The target was DNA endonuclease VII from Caudoviricetes, the tailed phages, possibly just one domain of the protein. Its site was a helical stretch and the adjoining loops, addressed here by a 70-residue minibinder.

Target sequence: MPRKLARSQIRPVALRLYAAQGSVCALCGKAIDLTEKGSIVLDHDHVTGLVRGALHRSCNAAEGKVANAAGRWGAKSMAYDAIIPWLENLLAYLRQPPTDYIYPTHVTPEEARVLRNAKERKARATRKARQVVRRSHDNLG

Starting binder: GPPRPGTPEGLRAERRRFAARIEEVLVEGLKDVPDEDLEEFLRLATNPEFAAILRRAVERIRRERAARAR

Modelled complex:
């Protein structure tokens, strides 16, 4: 039977779950600096109220932002049964190899080099043209 | 004198100071947790370094409880 926690139990339960998690945040897998005030958060499912695990404060916030964006803009539903499949597809999508196409406005390293060389040639030509004009002006005096 | 930062001795000293700070956090965070739940915490701790810190914290809590009961 699930047991509703007293408010005073939030921190001890967060520490208990942290210990059980191998002393890492359940999302990023890295240790939480417990000496920093507010660094560890007891996370829960907002639909059921059930506690899920111990997270960094930042990872808890990041999960909320990711879920919100995925729901509002991606799946067009804030239900977890819509959000989770969309996120699973996102991860698979990001892992797949990209195409051989390069987007037209992207500047490749080679294109950046060509642009710099063209700028240098133009700057040299401009300085040379100014020298020619200056010498012509000096000779009219 | 104190070990210089960045040396092996300095790094060990920093780790000990950090562990002592974690122990204090655990003592404060668990001071009102019943003994049966403290035993559960000890059983669930899978990281050995953290488990050692947790064990010291629980021992301190128990000593303080025993002193108050006398």

The target's helix offered Arg11, Pro12, Leu15, Arg16, Tyr18, Ala19 and Ala20, and its loops added Gly22, Ser23, Asp33, Leu34 and Thr35. Every structure and effect described here came from computer prediction, and none was measured. Each step made one or more swaps in the incumbent, the best binder so far, and was judged against it.

The first step, L30W, was predicted to diminish binding greatly. Leu30, in the binder's first helix, had rested against the target's Pro12, whereas the tryptophan variant could not be placed with confidence. The large indole probably did not fit there.

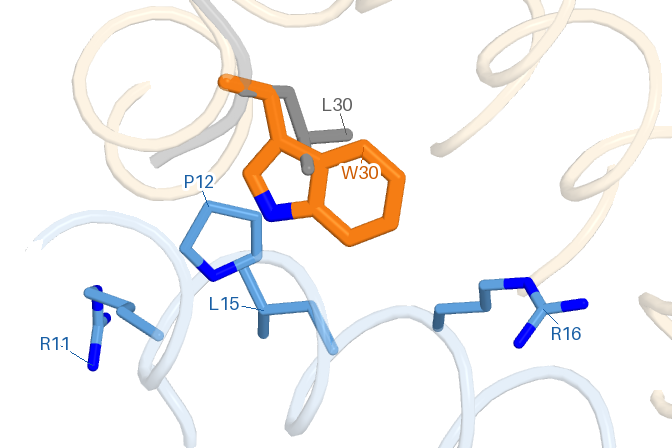
L30W overlaid on the incumbent's pose near target Arg11, Pro12, Leu15 and Arg16, with the old side chain gray, the new one orange and target residues blue. In every panel, a dashed line is a polar contact in that particular model; some don't hold up in repeat predictions, and the text doesn't count them.

T46I left predicted binding essentially unchanged. The binder's loop residue Thr46 had only grazed target Ala19, Ala20 and Gly22. Isoleucine settled against Gly22, but that nonpolar contact apparently added little, and threonine stayed.

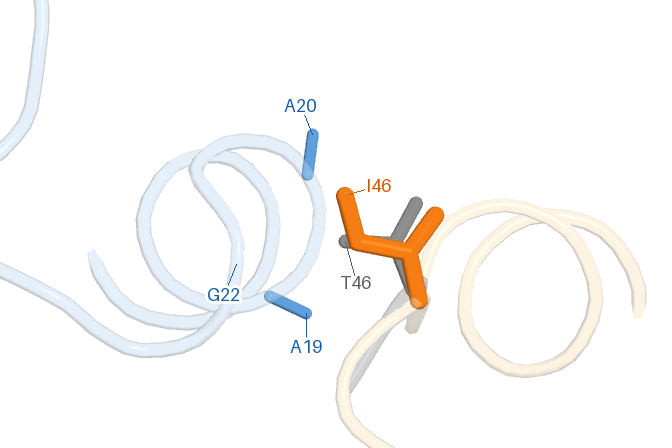
T46I beside target Ala19, Ala20 and Gly22.

With R21F, modelled binding fell sharply. Arg21 of the binder's first helix had both packed against and hydrogen-bonded to target Thr35. A phenyl ring is rigid and cannot make that bond, which may be why no reliable complex emerged.

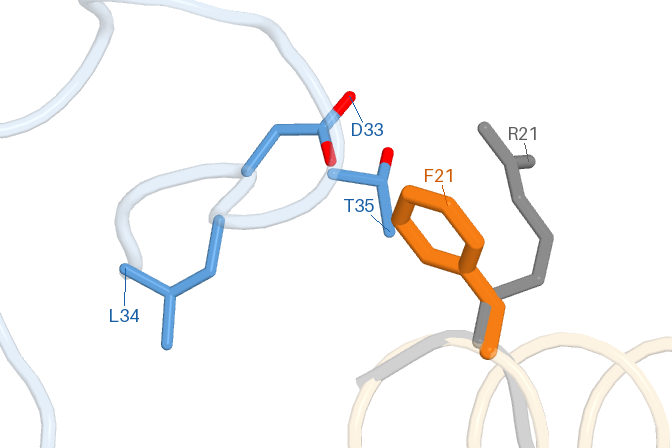
R21F overlaid on the incumbent's pose near target Asp33, Leu34 and Thr35.

F18H was predicted to boost binding and gave a new incumbent. In the binder's first helix, Phe18 had leaned on target Asp33, while histidine lay against Thr35. A smaller, polar ring plausibly suited this acidic and hydroxyl-bearing loop better. The gain came despite lost contacts from binder Ile22, Val25 and Asn47 to target Leu34, Thr35 and Gly22, respectively.

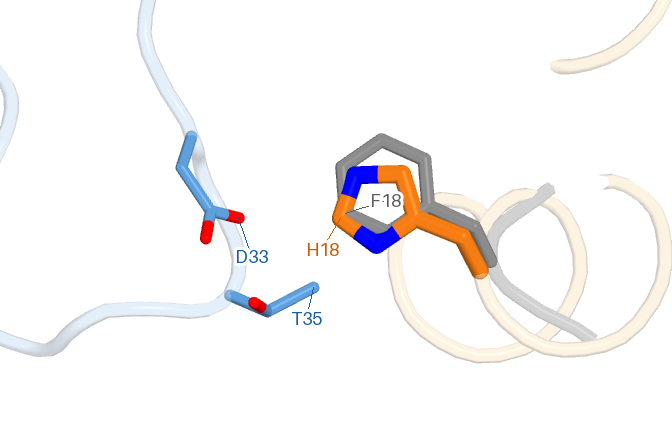
F18H with target Asp33 and Thr35.

The next step, I22T/G29A, brought a large predicted boost, and both first-helix swaps were kept. Ile22 had only brushed target Leu34 and Thr35, but threonine packed on Leu34. Gly29 had hardly met the target, but alanine, which also favors helix formation, reached target Arg11. Binder His18 gained contact with target Asp33, while binder Leu30 lost target Leu15. Neither swap could be credited alone.

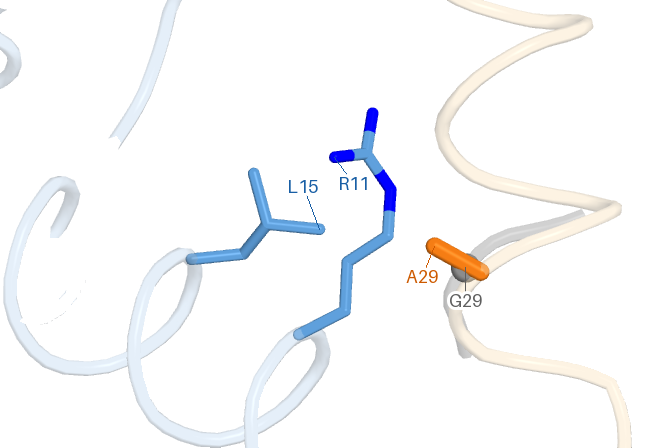
G29A with target Arg11 and Leu15.

L30N/F41W was predicted to diminish binding severely. Polar Asn30 only skimmed target Pro12 and Leu15, giving up leucine's packing on the proline. In the binder's second helix, Trp41 covered target Leu15, Arg16 and Ala19 just as Phe41 had. Binder Phe50 also gained target Leu34. Lost nonpolar packing at position 30 was a plausible cause, though tryptophan's bulk could have contributed.

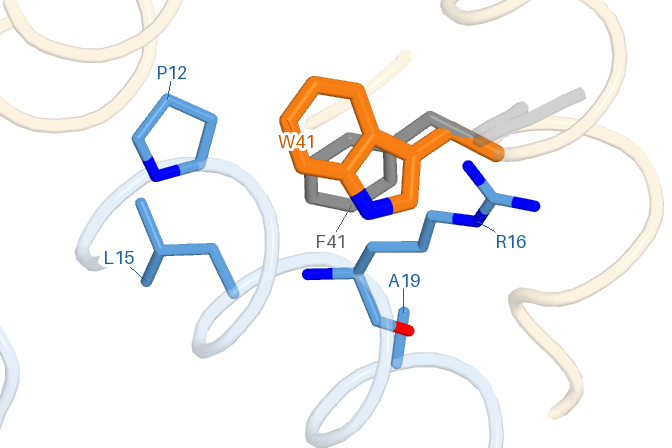
F41W among target Pro12, Leu15, Arg16 and Ala19.

For L30F/N47K, the prediction was diminished binding. Phe30 touched target Leu15 as well as Pro12, and in the binder's loop Lys47 kept asparagine's contact with target Ser23 while hydrogen-bonding to the backbone of Gly22. However, binder Phe41 lost target Leu15 and Ala19. The new contacts may have come at the expense of the neighboring fit.

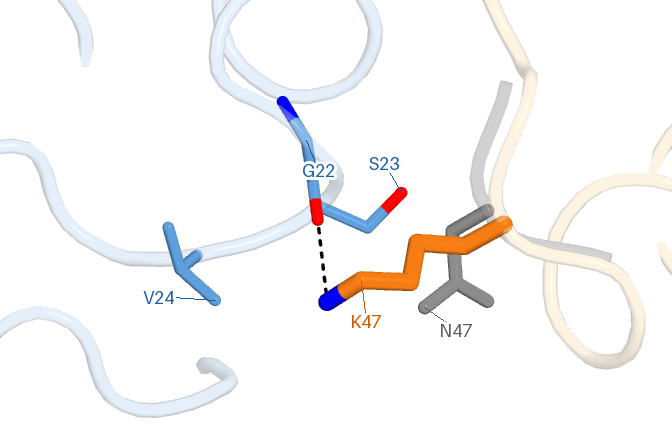
N47K beside target Gly22, Ser23 and Val24.

F41K caused a steep drop in predicted binding. The binder's Phe41 had lain across target Leu15, Arg16 and Ala19, and with lysine there was no dependable pose. Placing a positive charge on a largely nonpolar patch, beside an arginine, was probably costly.

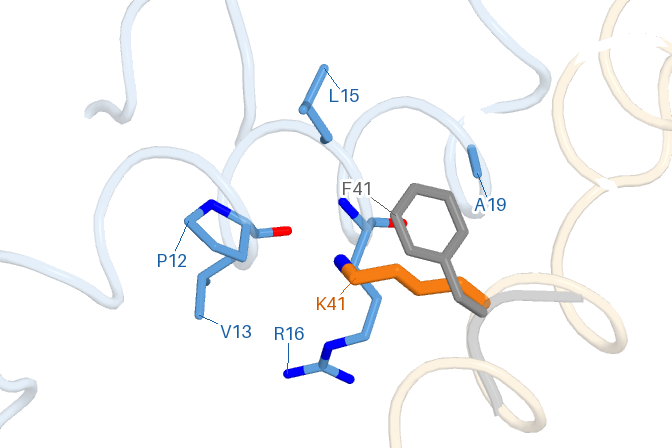
F41K overlaid on the incumbent's pose near target Pro12, Leu15, Arg16 and Ala19.

F50Y was predicted to diminish binding. Phe50, in the binder's third helix, sat against target Tyr18, Ala19 and Ser23. Tyrosine kept these and added Leu34, while binder Leu44 gained target Ala19. The contacts did not explain the loss, although the added hydroxyl may have lacked a partner.

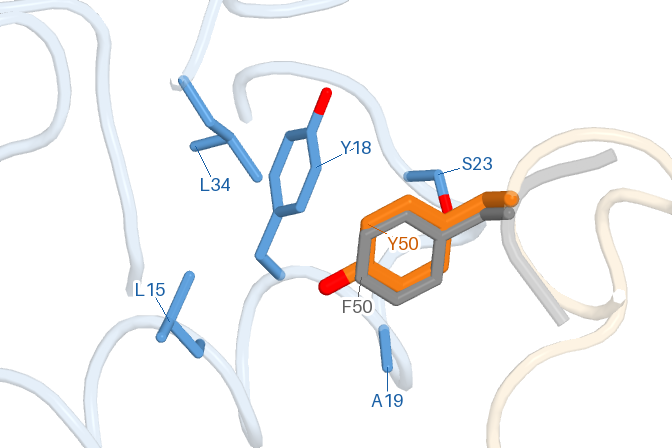
F50Y among target Leu15, Tyr18, Ala19, Ser23 and Leu34.

Computed binding declined heavily with T46Y/N47S. In the binder's loop, Thr46 had been just within reach of target Ala19, and Asn47 had packed on target Ser23. The variant had no trustworthy placement, and this step could not separate the added bulk at 46 from the shortening at 47.

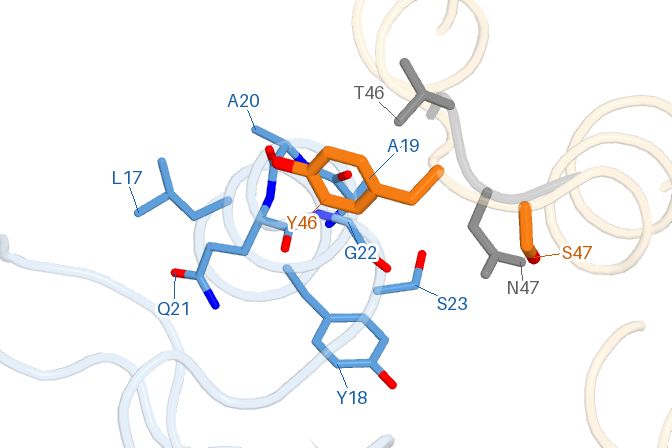
T46Y/N47S overlaid on the incumbent's pose along the target from Leu17 to Ser23.

H18R/A29E was predicted to diminish binding strongly. In the incumbent, His18 hydrogen-bonded to target Asp33 and packed on Asp33 and Thr35, but arginine merely grazed Thr35. Glu29 kept alanine's contact with target Arg11, formed a salt bridge to it and reached Leu15. Losing the histidine's fit may have outweighed that new charge pair, though the swaps were not tested separately.

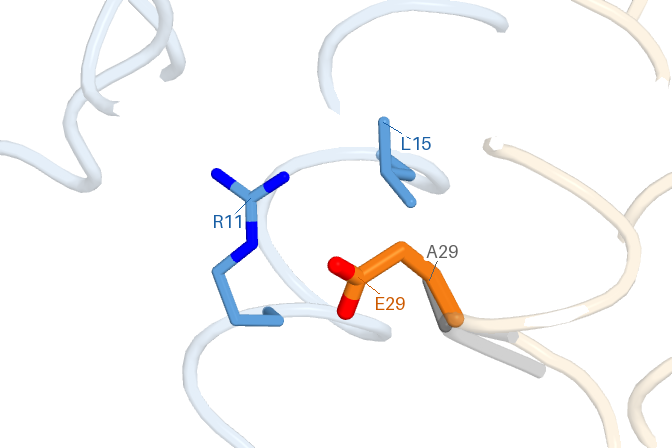
A29E with target Arg11 and Leu15.

F50W also lowered predicted binding, and by a wide margin. Tryptophan retained target Tyr18, Ala19 and Ser23 and added Leu34, and binder Leu30 regained target Leu15. Yet binder Ala29, Phe41 and Asn47 lost target Arg11, Ala19 and Ser23, respectively. Together with the tyrosine result, this suggested little room for anything larger than phenylalanine.

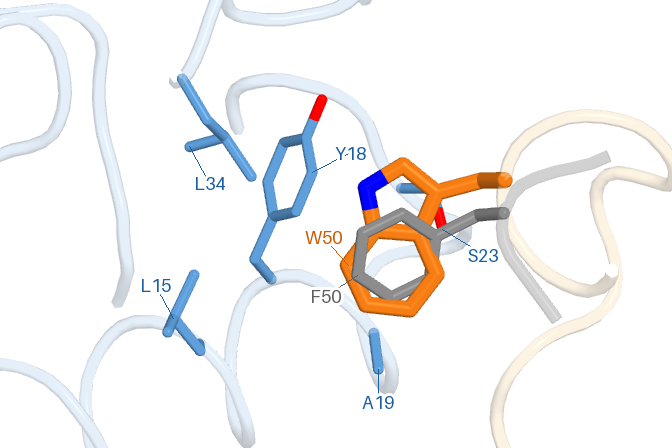
F50W among target Leu15, Tyr18, Ala19, Ser23 and Leu34.

E24D made no appreciable difference to predicted binding and was not kept. Neither acid at this position in the binder's first helix held a steady contact with the target, so shortening it presumably mattered little.

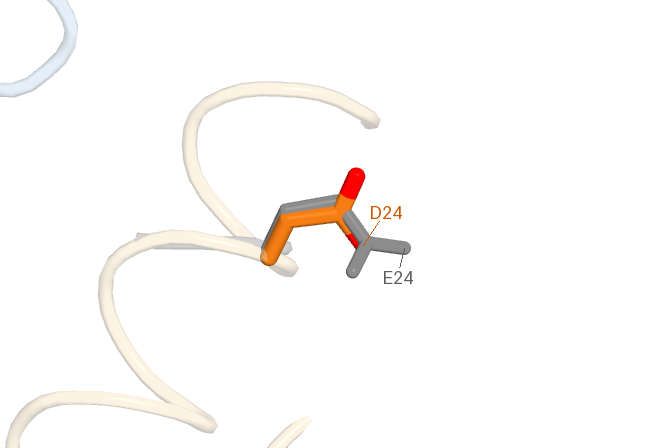
E24D, with no target residue close enough to be drawn.

Binding was predicted to diminish with R21N/V25M. In the binder's first helix, Asn21 still packed on target Thr35, as arginine had. Met25 extended valine's contact with target Leu34 to Arg11 and Leu15, and binder Phe50 gained Leu34. A broader footprint thus brought no benefit, and the contacts left the decline unexplained.

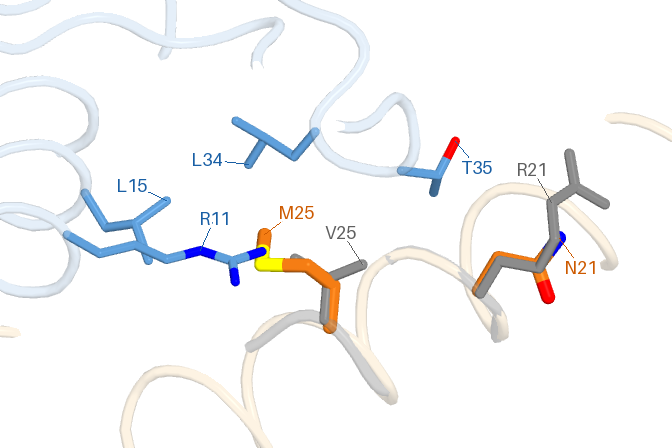
R21N/V25M with target Arg11, Leu15, Leu34 and Thr35.

N47S on its own was predicted to diminish binding drastically. Asparagine in the binder's loop had packed on target Ser23, while the serine variant found no convincing pose. Serine may have been too short to hold that contact, or may have altered the loop's shape. This swap alone could have accounted for the T46Y/N47S result.

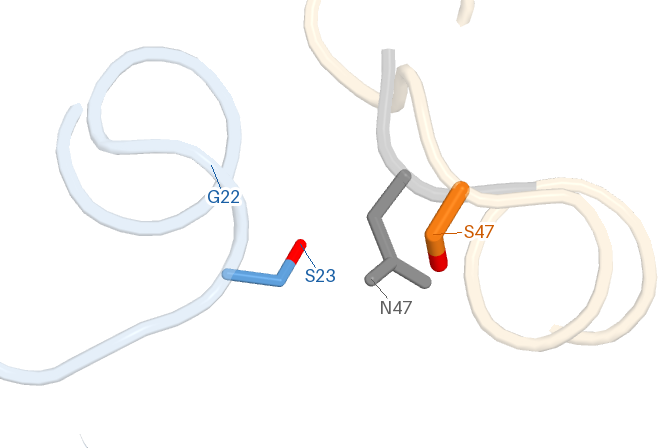
N47S overlaid on the incumbent's pose near target Gly22 and Ser23.

F41I was predicted to boost binding, and this variant became the incumbent. Phenylalanine had spanned target Leu15, Arg16 and Ala19, whereas isoleucine packed only on Arg16. Binder Leu30 now took up target Leu15, and binder Leu44 took up target Ala19. A smaller side chain that was still hydrophobic, unlike lysine, seemingly let its neighbors settle closer.

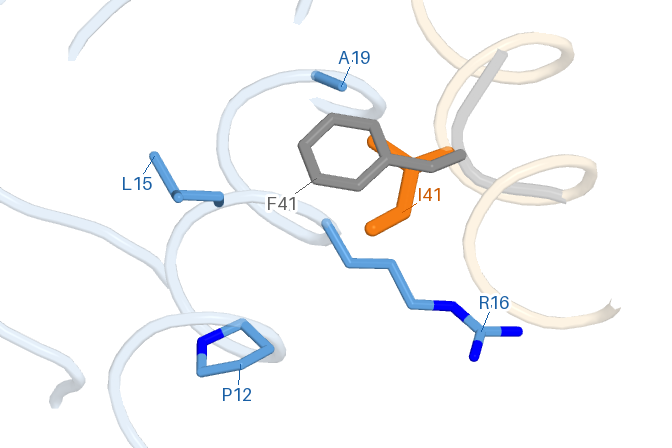
F41I among target Pro12, Leu15, Arg16 and Ala19.

The pair L30I/V33I diminished predicted binding. Ile30 kept target Pro12 but lost leucine's contact with Leu15. In the binder's loop, Ile33 packed on Pro12 just as valine had. Branching nearer the backbone may have limited the reach of residue 30, although the second swap could not be excluded.

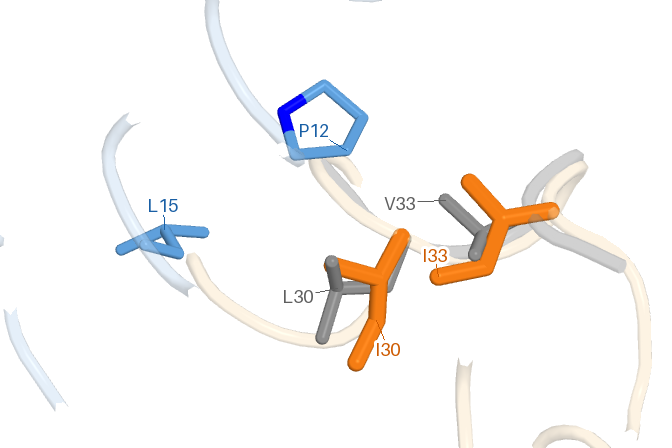
L30I/V33I with target Pro12 and Leu15.

A45F led to a large fall in expected binding. Ala45, in the binder's loop, had made only glancing contact with target Ala19, and the phenylalanine variant could not be positioned reliably. The gap was probably too narrow for a ring.

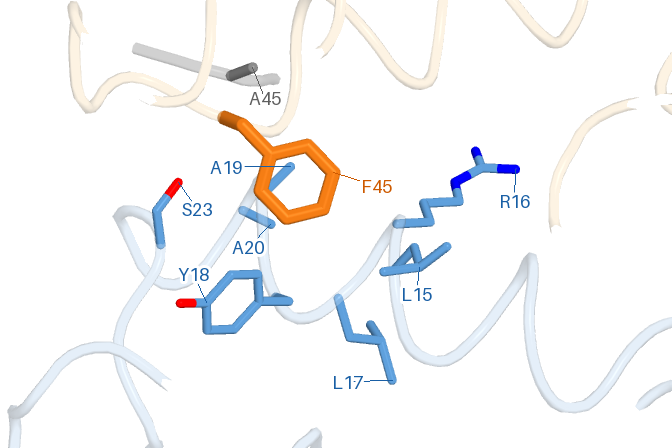
A45F overlaid on the incumbent's pose near target Leu15 to Ala20 and Ser23.

E40M was predicted to diminish binding. Glu40, in the binder's second helix, had formed a salt bridge with target Arg16. Methionine still lay against the arginine, but neutral packing appeared to be a poor substitute for the charge pair.

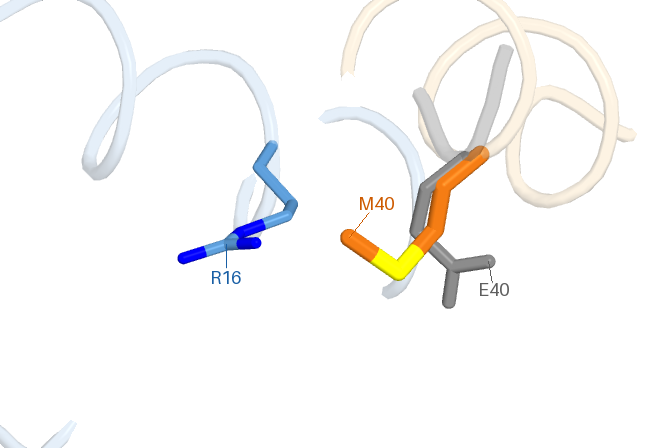
E40M with target Arg16.

The best design overall carried F18H/I22T/G29A/F41I. It was predicted to bind far better than the starting binder, with a confidently modelled interface.

Final binder: GPPRPGTPEGLRAERRRHAARTEEVLVEALKDVPDEDLEEILRLATNPEFAAILRRAVERIRRERAARAR

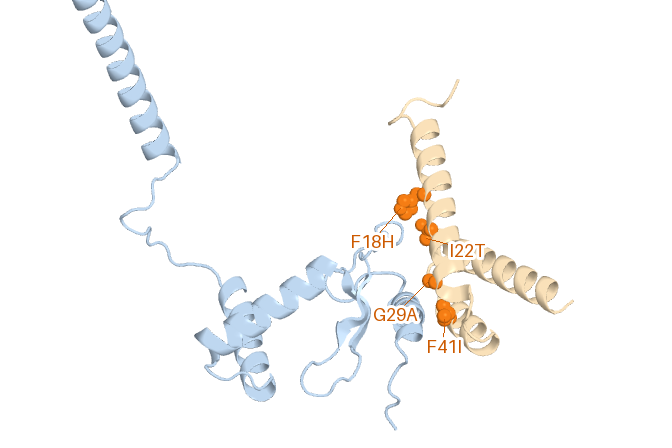
The final complex, with the target pale blue, the binder pale orange and side chains that differ from the start shown as orange spheres.

Along the target's helix, the predictions favored medium-sized hydrophobic side chains. Binder Leu26, Leu30 and Val33 covered target Pro12 and Leu15, while binder Ile41 and Leu44 covered target Arg16, Ala19 and Ala20. Target Arg16 was also best served by an acidic partner, binder Glu40. At the helix's end, the preferred residues were binder Phe50 against target Tyr18, Ala19 and Ser23, and binder Asn47 against Ser23.

On the target's Asp33 to Thr35 loop, the predictions favored a more polar face. Binder His18 hydrogen-bonded to Asp33, Arg21 lay on Thr35, and the compact Thr22 and Val25 met Leu34. Binder Ala29 came in with Thr22, but its contact with target Arg11 was not among those of the final interface.

The binder changes to avoid, by these predictions, were tryptophan at 30, phenylalanine at 21 or 45, a larger ring at 50, lysine at 41, serine at 47 and loss of the charge at 40. Extra contacts alone were a poor guide, since the models favored side chains that fitted their own patch and left room for their neighbors.